The target was a bacterial type II restriction endonuclease DpnII-like domain-containing protein.

Target sequence: MENLVEAYLKKATVDYYKEMYLTDIESKWSVDLSAISAEGTSTKRCDFAVKTTDNIYVIETNFYTSGGSKLNETARSYKMIAEESRSISNFTFVWITDGGGWISARRNLEETFNVLDDMYNIADIENGVFKHLFK

Starting minibinder sequence: SPSSLEIFLRLARIALRLQREGEPLTREAVRRLAAEQGLSDTQADKAVTYVNAMQRAGMPYAELEADVKERLDELIEARRAAQ

Predicted structure:
């Protein structure tokens, strides 16, 4: 999943960073991410970070071949991050996910869309969402 | 008033209807139909993502159409019962 996402980030001609700690994001771009960290940001790492002139994007990626507790736990965690991140100026949380596990978890997907505006799958990336997402 | 979820599922039904009529499923097409009903681009985009996700995961068209319709009917009935 990460290799596919990286290939499309390269095609989007944006400056991206792999496996970046939130504390490094805070210091590099002078942003306060404490709202999305219950006890601190020093141990949290995102799959990709993108910095544009006006915004910071934290991108998490995963692929679920089956439904289950891991999928549901991650969806719960990312809904919380999306809600908490609304207070952070010029910051966007992005979740890229796909896989057959979403058929059995489709009610969780519906619920997640109510909270998370930037949730995408492989089809969205292939259809060029990265060319329009980063502003 | 309808919830964001109810609106999203209405747009998912519209997206599935486009496919049944032989039209390509695109964000532009669903956004256009959403705008005719005063509905947001964001919800239209989420509906396209959802339909694509279910179909890419292998859900047959007839099953997805029935599931979306049943879910939407449940939300409408719940909203009307609460009024």
């Amino acid at each position: 999943m990460e290799n596919l996402v990286e290939a499309y980030l390269k095609k989007a001609t944006v400056d991206y960073y792999k496996e970046m700690y939130l504390t490094d994001i805070e210091s590099k771009w002078s942003v306060d991410l404490s709202a999305i960290s219950a006890e601190g940001t020093s141990t949290k790492r995102c799959d990709f970070a993108v910095k544009t002139t006006d915004n910071i994007y934290v991108i998490e990626t995963n692929f679920y071949t089956s439904g289950g507790s891991k999928l549901n736990e991650t969806a719960r965690s990312y809904k919380m991050i999306a809600e908490e991140s609304r207070s952070i100026s010029n910051f966007t949380f992005v979740w890229i996910t796909d896989g057959g596990g979403w058929i059995s978890a489709r009610r969780n997907l519906e619920e997640t869309f109510n909270v998370l505006d930037d949730m995408y799958n492989i089809a969205d990336i292939e259809n060029g969402v990265f060319k329009h997402l980063f502003k | 008033s309808p919830s964001s979820l109810e609106i999203f599922l209405r747009l998912a039904r519209i997206a599935l209807r486009l496919q049944r009529e032989g039209e390509p499923l695109t964000r532009e097409a669903v956004r256009r139909l959403a705008a005719e009903q005063g509905l947001s681009d964001t919800q239209a985009d989420k509906a396209v993502t959802y339909v694509n996700a279910m179909q890419r995961a292998g859900m047959p068209y007839a099953e997805l159409e029935a599931d979306v319709k049943e879910r939407l009917d449940e939300l409408i009935e719940a909203r009307r019962a609460a009024q």

All structures, and the effect of every mutation on binding, were predicted computationally rather than measured.

## Round 1: L5Q

The mutation L5Q replaced a leucine in the binder's first helix that rested against target E110. Predicted affinity increased, and the variant became the parent sequence. Q5 now lay against target N114, and binder S4 gained a hydrogen bond to the same residue, although binder Y50 lost its hydrogen bond to target E110. An amide probably suited this polar patch better than a hydrocarbon.

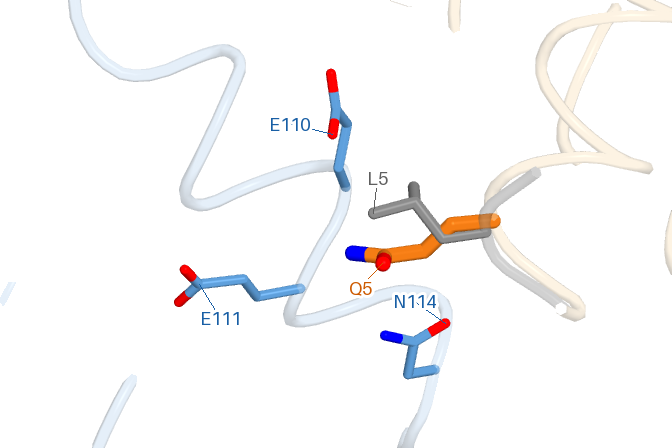
L5Q beside target E110, E111 and N114, with the old side chain in gray, the new one in orange and target residues in blue. These views use one predicted model apiece and draw its polar contacts as dashes; the description keeps to bonds found in a majority of the models.

## Round 2: Q5N and T49R

Q5N shortened the side chain next to target N114. In helix 3, T49R replaced a threonine that touched target F113 and hydrogen-bonded to D124 and, through its backbone, N121. The pair scored about level with the parent sequence and was not kept.

N5 formed a hydrogen bond to target E110, while R49 reached the backbone of target D117 and M119. Binder R27, however, lost its salt bridge to target D124, so gains and losses may have cancelled.

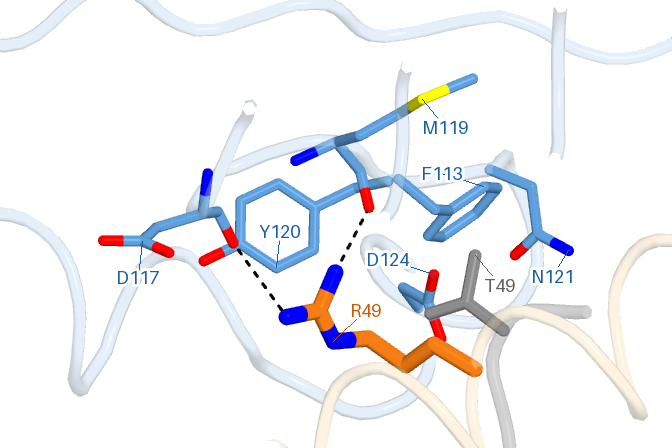
T49R among target F113, D117, M119, Y120, N121 and D124.

## Round 3: R56L and A57I

R56L and A57I altered neighbors in helix 3. R56 had formed a salt bridge with target D98 and touched I122, while A57 sat against target G100 and I103. Predicted affinity fell sharply, and both mutations were discarded. The binder could no longer be placed reliably on the target. Losing the charge pair, crowding a site that had held only a methyl group, or both could have been responsible.

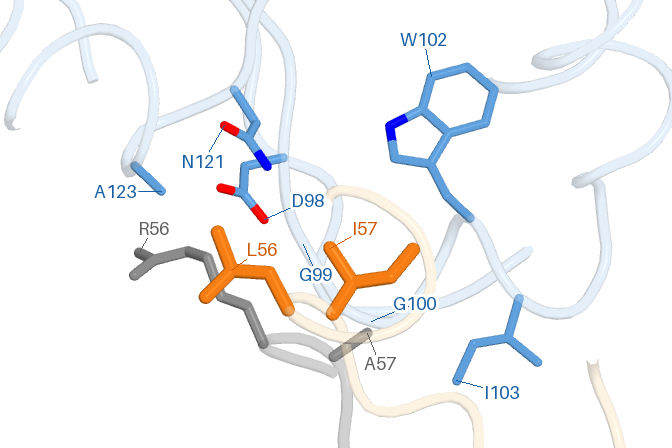
R56L and A57I near target D98, G100, W102 and I103.

## Round 4: R27Y

In helix 2, R27Y replaced the arginine that formed a salt bridge with target D124. The variant scored far below the parent sequence and was dropped. Y27 hydrogen-bonded to target D124 and touched N127, and binder R56 gained a salt bridge to target E126. These contacts apparently could not stand in for a long, positive side chain near the aspartate.

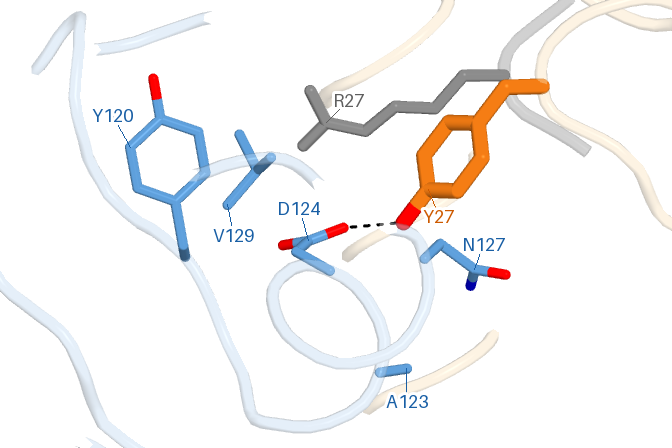
R27Y beside target Y120, D124 and N127.

## Round 5: M59L and R71D

M59L changed a loop residue that touched target I103. R71D reversed a charge in helix 4, where the arginine paired with target E110 but also lay near the positive R107. Together they were predicted to weaken binding greatly, and neither was retained. No dependable arrangement of the complex emerged. Repulsion between D71 and target E110 was one plausible cause, though M59L could also have contributed.

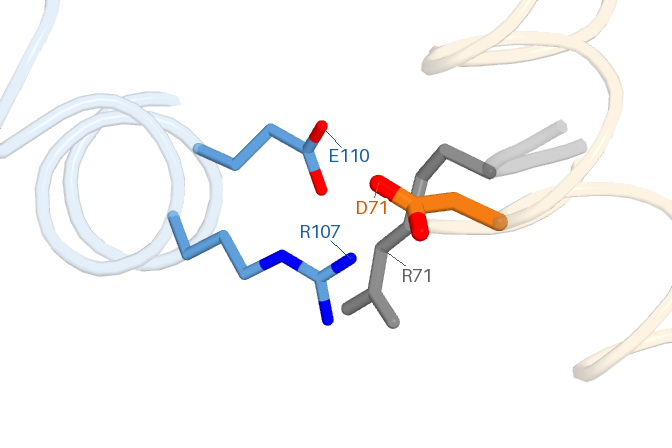
R71D with target R107 and E110.

## Round 6: R27V

R27V put a short, branched side chain in place of the helix 2 arginine paired with target D124. Predicted affinity decreased steeply, leaving the parent sequence in place. V27 made no consistent contact with the target, and binder S4 and Q5 lost their contacts with target N114.

Both tyrosine and valine thus pointed to a preference for arginine here. Its charge may have mattered more than the particular salt bridge, which had disappeared in round 2 at no net cost.

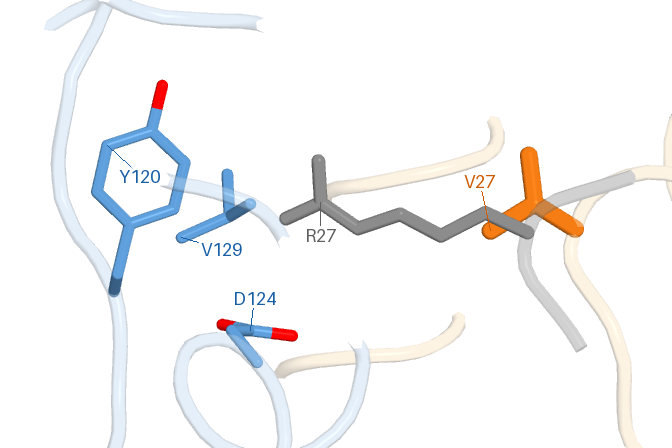
R27V near target Y120, D124 and V129.

## Round 7: T49S and A53I

T49S removed a methyl group from the helix 3 residue contacting target F113, N121 and D124. One turn along, A53I enlarged an alanine that only grazed target L109 and N121. This variant scored above the parent sequence and replaced it.

I53 nestled against target W102, L109, F113 and N121. S49 still touched target F113 and hydrogen-bonded to D124, and it also bonded to the backbone of M119. Filling a largely hydrophobic hollow with isoleucine was a likely explanation, but neither mutation was tested alone.

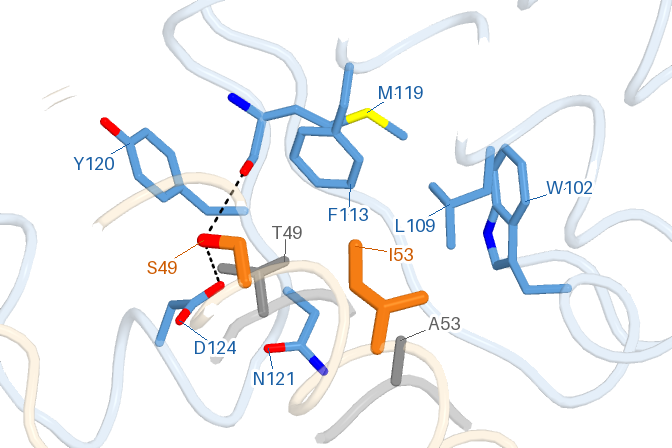
T49S and A53I among target W102, L109, F113, M119, N121 and D124.

## Round 8: N52R and M54L

N52R and M54L flanked the new isoleucine. N52 had touched target A123 and hydrogen-bonded to N121 and D124, while M54 lay against target R106 and L109. The pair was predicted to strengthen binding and was carried into the parent sequence.

R52 formed a salt bridge with target D124 and extended to N127. L54 kept the methionine's contacts and added target W102. Either the new charge pair or a snugger hydrophobic fit could have accounted for the gain.

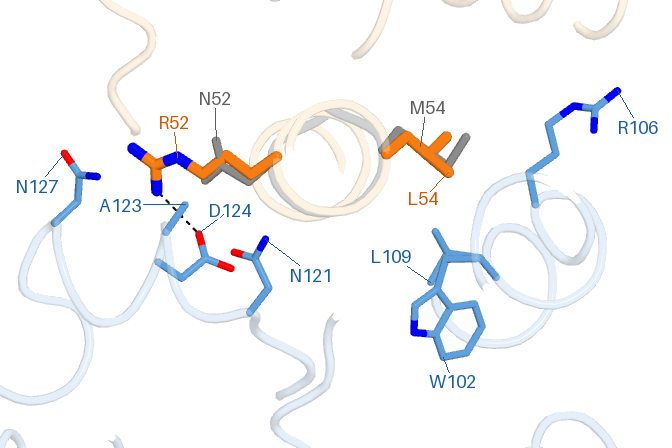
N52R and M54L with target W102, R106, L109, A123, D124 and N127.

## Round 9: Q5H and D67H

Q5H replaced the helix 1 glutamine, which by now hydrogen-bonded to target E110. D67H replaced a helix 4 aspartate that formed salt bridges with target R106 and R107. Predicted affinity was essentially unchanged, and the parent sequence stood.

H5 hydrogen-bonded to both target E110 and N114, while binder S4 lost its bond to the latter. H67 still touched target R106 but made neither salt bridge. The changes may have offset each other, or each may have mattered little.

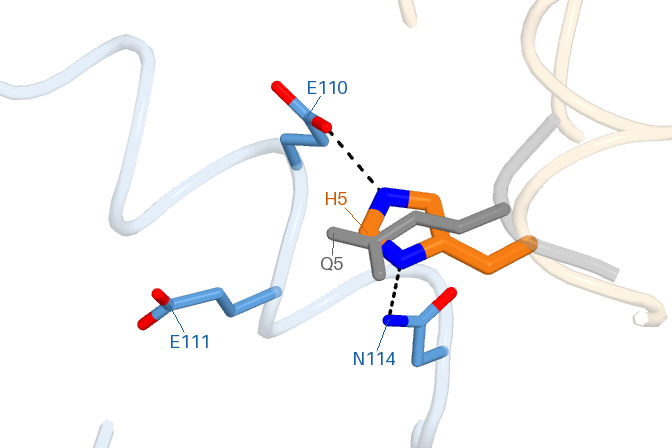
Q5H beside target E110, E111 and N114.

## Round 10: I53V and A57K

In helix 3, I53V trimmed the side chain lying against target W102, L109, F113 and N121, and A57K lengthened the one facing target G100 and I103. The variant scored far below the parent sequence and was set aside. Its position on the target was too uncertain to assign contacts. As in round 3, a larger residue at position 57 may not have fitted, although valine could also have left the hydrophobic hollow underfilled.

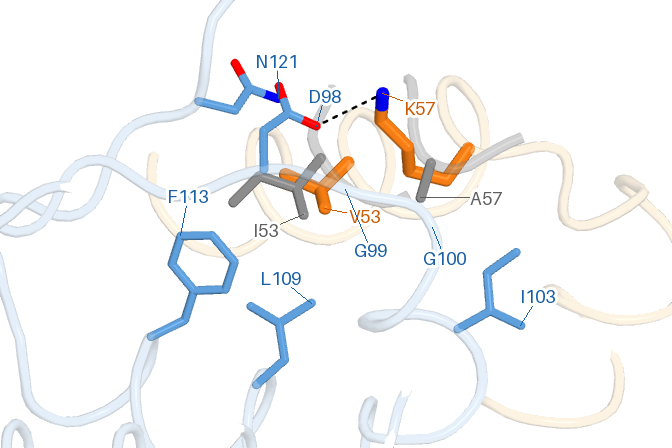
I53V and A57K near target G100, I103, L109, F113 and N121.

## Round 11: L9N and Y50K

L9N changed a helix 1 leucine that only brushed target E110. Y50K replaced a helix 3 tyrosine lying across target L109, E110 and F113. A large decrease in predicted affinity followed, and the pair was rejected. No reliable binding mode was found. Lysine was probably a poor substitute for an aromatic ring on this partly hydrophobic surface, while asparagine might have destabilized the binder's first helix.

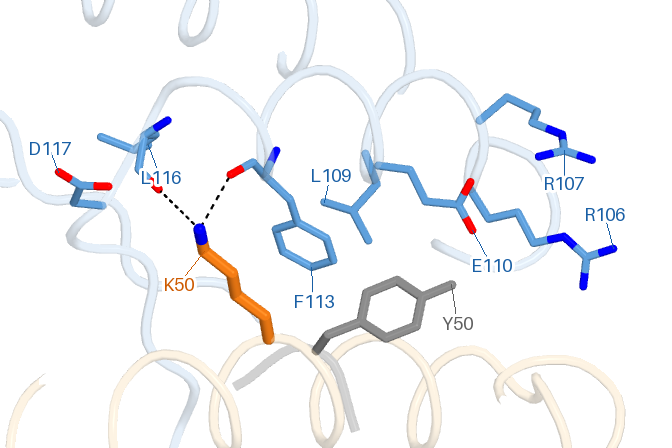
Y50K among target R106, L109, E110 and F113.

## Round 12: R52Y and R71E

R52Y and R71E removed two arginines, the first paired with target D124 and the second with target E110. They were predicted to weaken binding and were not adopted.

Y52 still lay against target A123 and D124 and hydrogen-bonded to N127, but the salt bridge was gone. E71 paired with target R107 while sitting close to the negative E110. Reversing that charge therefore exchanged one likely repulsion for another, and the loss could not be assigned to either mutation.

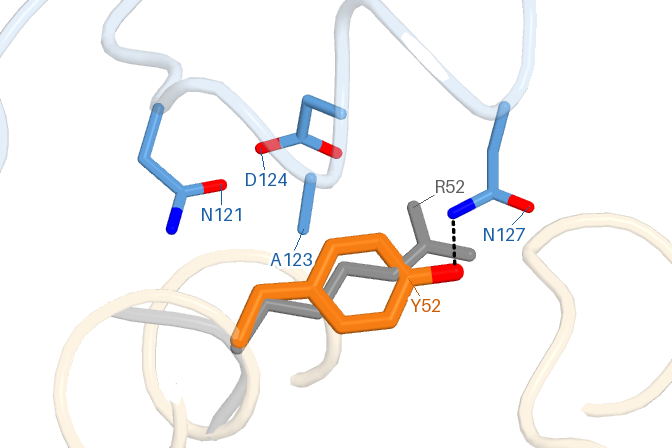
R52Y beside target N121, A123, D124 and N127.

## Round 13: R52N

R52N restored the original asparagine in place of the arginine contacting target N121, A123, D124 and N127. The reversion scored about the same as the parent sequence, which kept R52.

N52 made a hydrogen bond to target D124 instead of a salt bridge, and binder R27 lost its contacts with target Y120 and D124. Because this variant differed from the round 7 design only by M54L, the leucine probably supplied most of the gain in round 8.

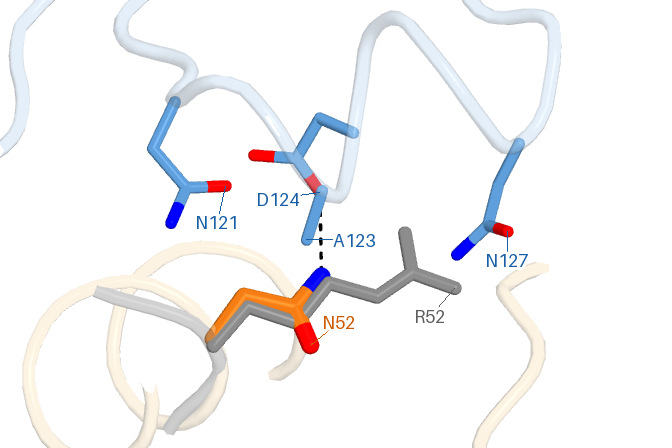
R52N with target N121, A123, D124 and N127.

## Round 14: Y50F and L75R

Y50F removed the hydroxyl from the ring resting on target L109, E110 and F113. L75R replaced a helix 4 leucine that scarcely reached target E110. Predicted affinity decreased, so neither mutation was carried forward.

F50 kept the tyrosine's partners, and R75 made no lasting contact with the target. Elsewhere, binder A57 lost touch with target G100, and binder R56 gained a salt bridge to target E126. These contacts did not clearly explain the decline.

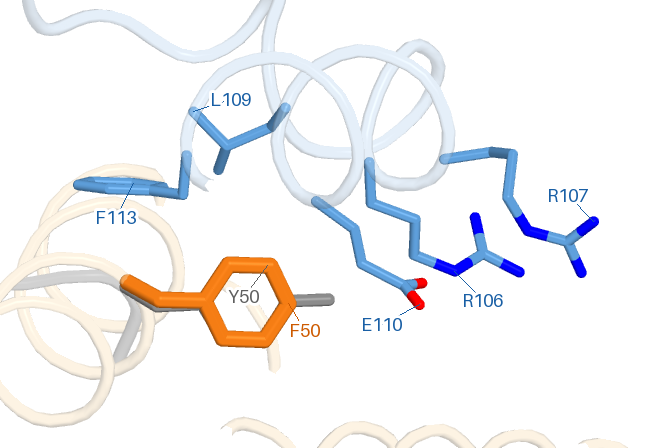
Y50F near target R106, L109, E110 and F113.

## Round 15: R52T and L54I

R52T replaced the arginine paired with target D124, and L54I reshaped the side chain touching target W102, R106 and L109. The combination was predicted to weaken binding substantially and was discarded.

T52 made only a hydrogen bond to target N121, whereas I54 touched the same residues as leucine. Both new side chains branch at the β-carbon, which is generally less favorable in a helix, so strain in helix 3 may have compounded the lost contacts.

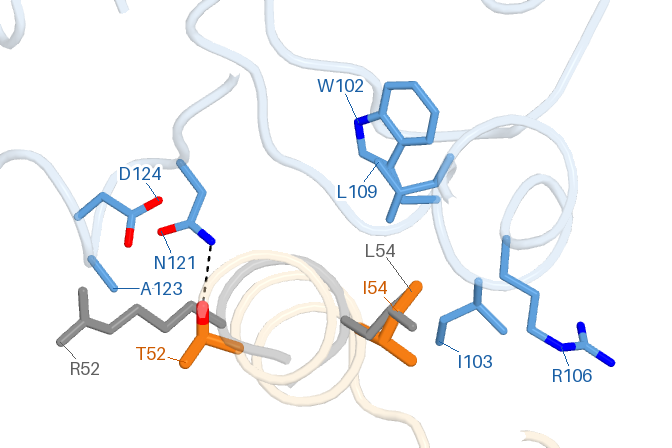
R52T and L54I among target W102, R106, L109, N121 and D124.

## Round 16: I14L and R52W

I14L altered a helix 1 residue with no consistent target contact, while R52W replaced the arginine spanning target N121, A123, D124 and N127. The variant scored below the parent sequence and was not kept.

L14 remained off the interface. W52 lay against target A123, D124 and N127 but lacked the salt bridge and the backbone hydrogen bond to N121. Binder I53 also lost contact with target L109. The bulky ring may have shifted helix 3, although an internal effect of I14L was not excluded.

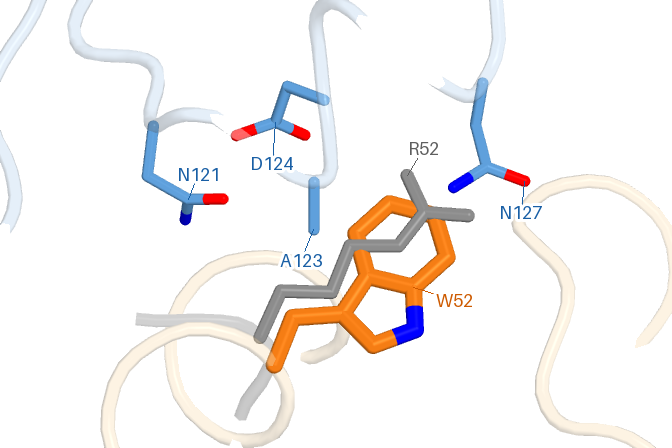
R52W beside target N121, A123, D124 and N127.

## Round 17: R27L and Y50E

R27L removed the arginine contacting target Y120 and D124, and Y50E replaced the ring lying on target L109, E110 and F113. Predicted affinity dropped markedly, and the parent sequence was retained. The complex could not be modelled with confidence. Replacing R27 had already been costly by itself, and a carboxylate near target E110 and its hydrophobic neighbors probably added to the penalty.

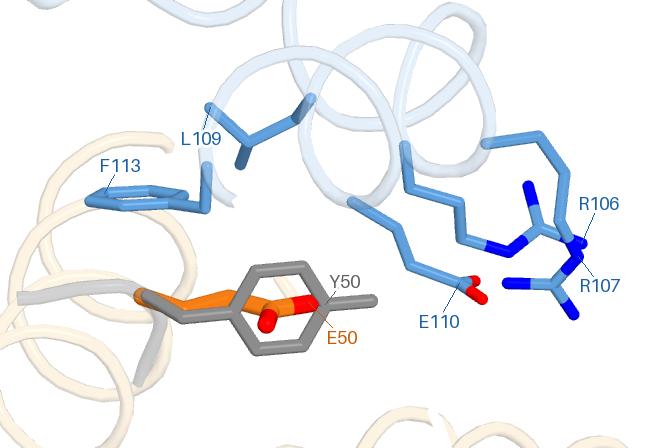
Y50E, overlaid on the parent sequence's pose, near target R106, L109, E110 and F113.

## The final design and the target's preferences

The best design was the one from round 8, carrying L5Q, T49S, N52R, A53I and M54L. It scored far above the starting sequence, and its interface was predicted with confidence.

Final sequence: SPSSQEIFLRLARIALRLQREGEPLTREAVRRLAAEQGLSDTQADKAVSYVRILQRAGMPYAELEADVKERLDELIEARRAAQ

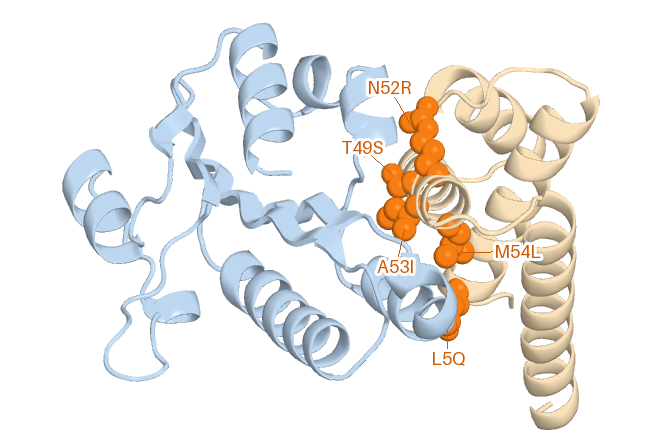
The final complex, with the target in pale blue, the binder in pale orange and side chains that differ from the start as orange spheres.

The predictions favored a binder whose third helix covered the hydrophobic patch formed by target W102, I103, L109 and F113. The preferred combination was tyrosine at binder position 50, isoleucine at 53, leucine at 54 and a small alanine at 57, with serine at 49. Binder F8 and K46 also touched target F113 but were never varied.

Around this center, the predictions favored complementary polar side chains: arginine at binder position 27 near target D124, at 56 near target D98 and at 71 near target E110, with a polar residue such as glutamine at position 5. Position 52 accepted arginine or asparagine about equally.

The clearest change to avoid was replacing binder R27 with an uncharged residue. The predictions also disfavored variants with larger residues at 57, charged residues at 50, acidic residues at 71, or aromatic residues or threonine at 52, although each of these was tested only alongside a second mutation.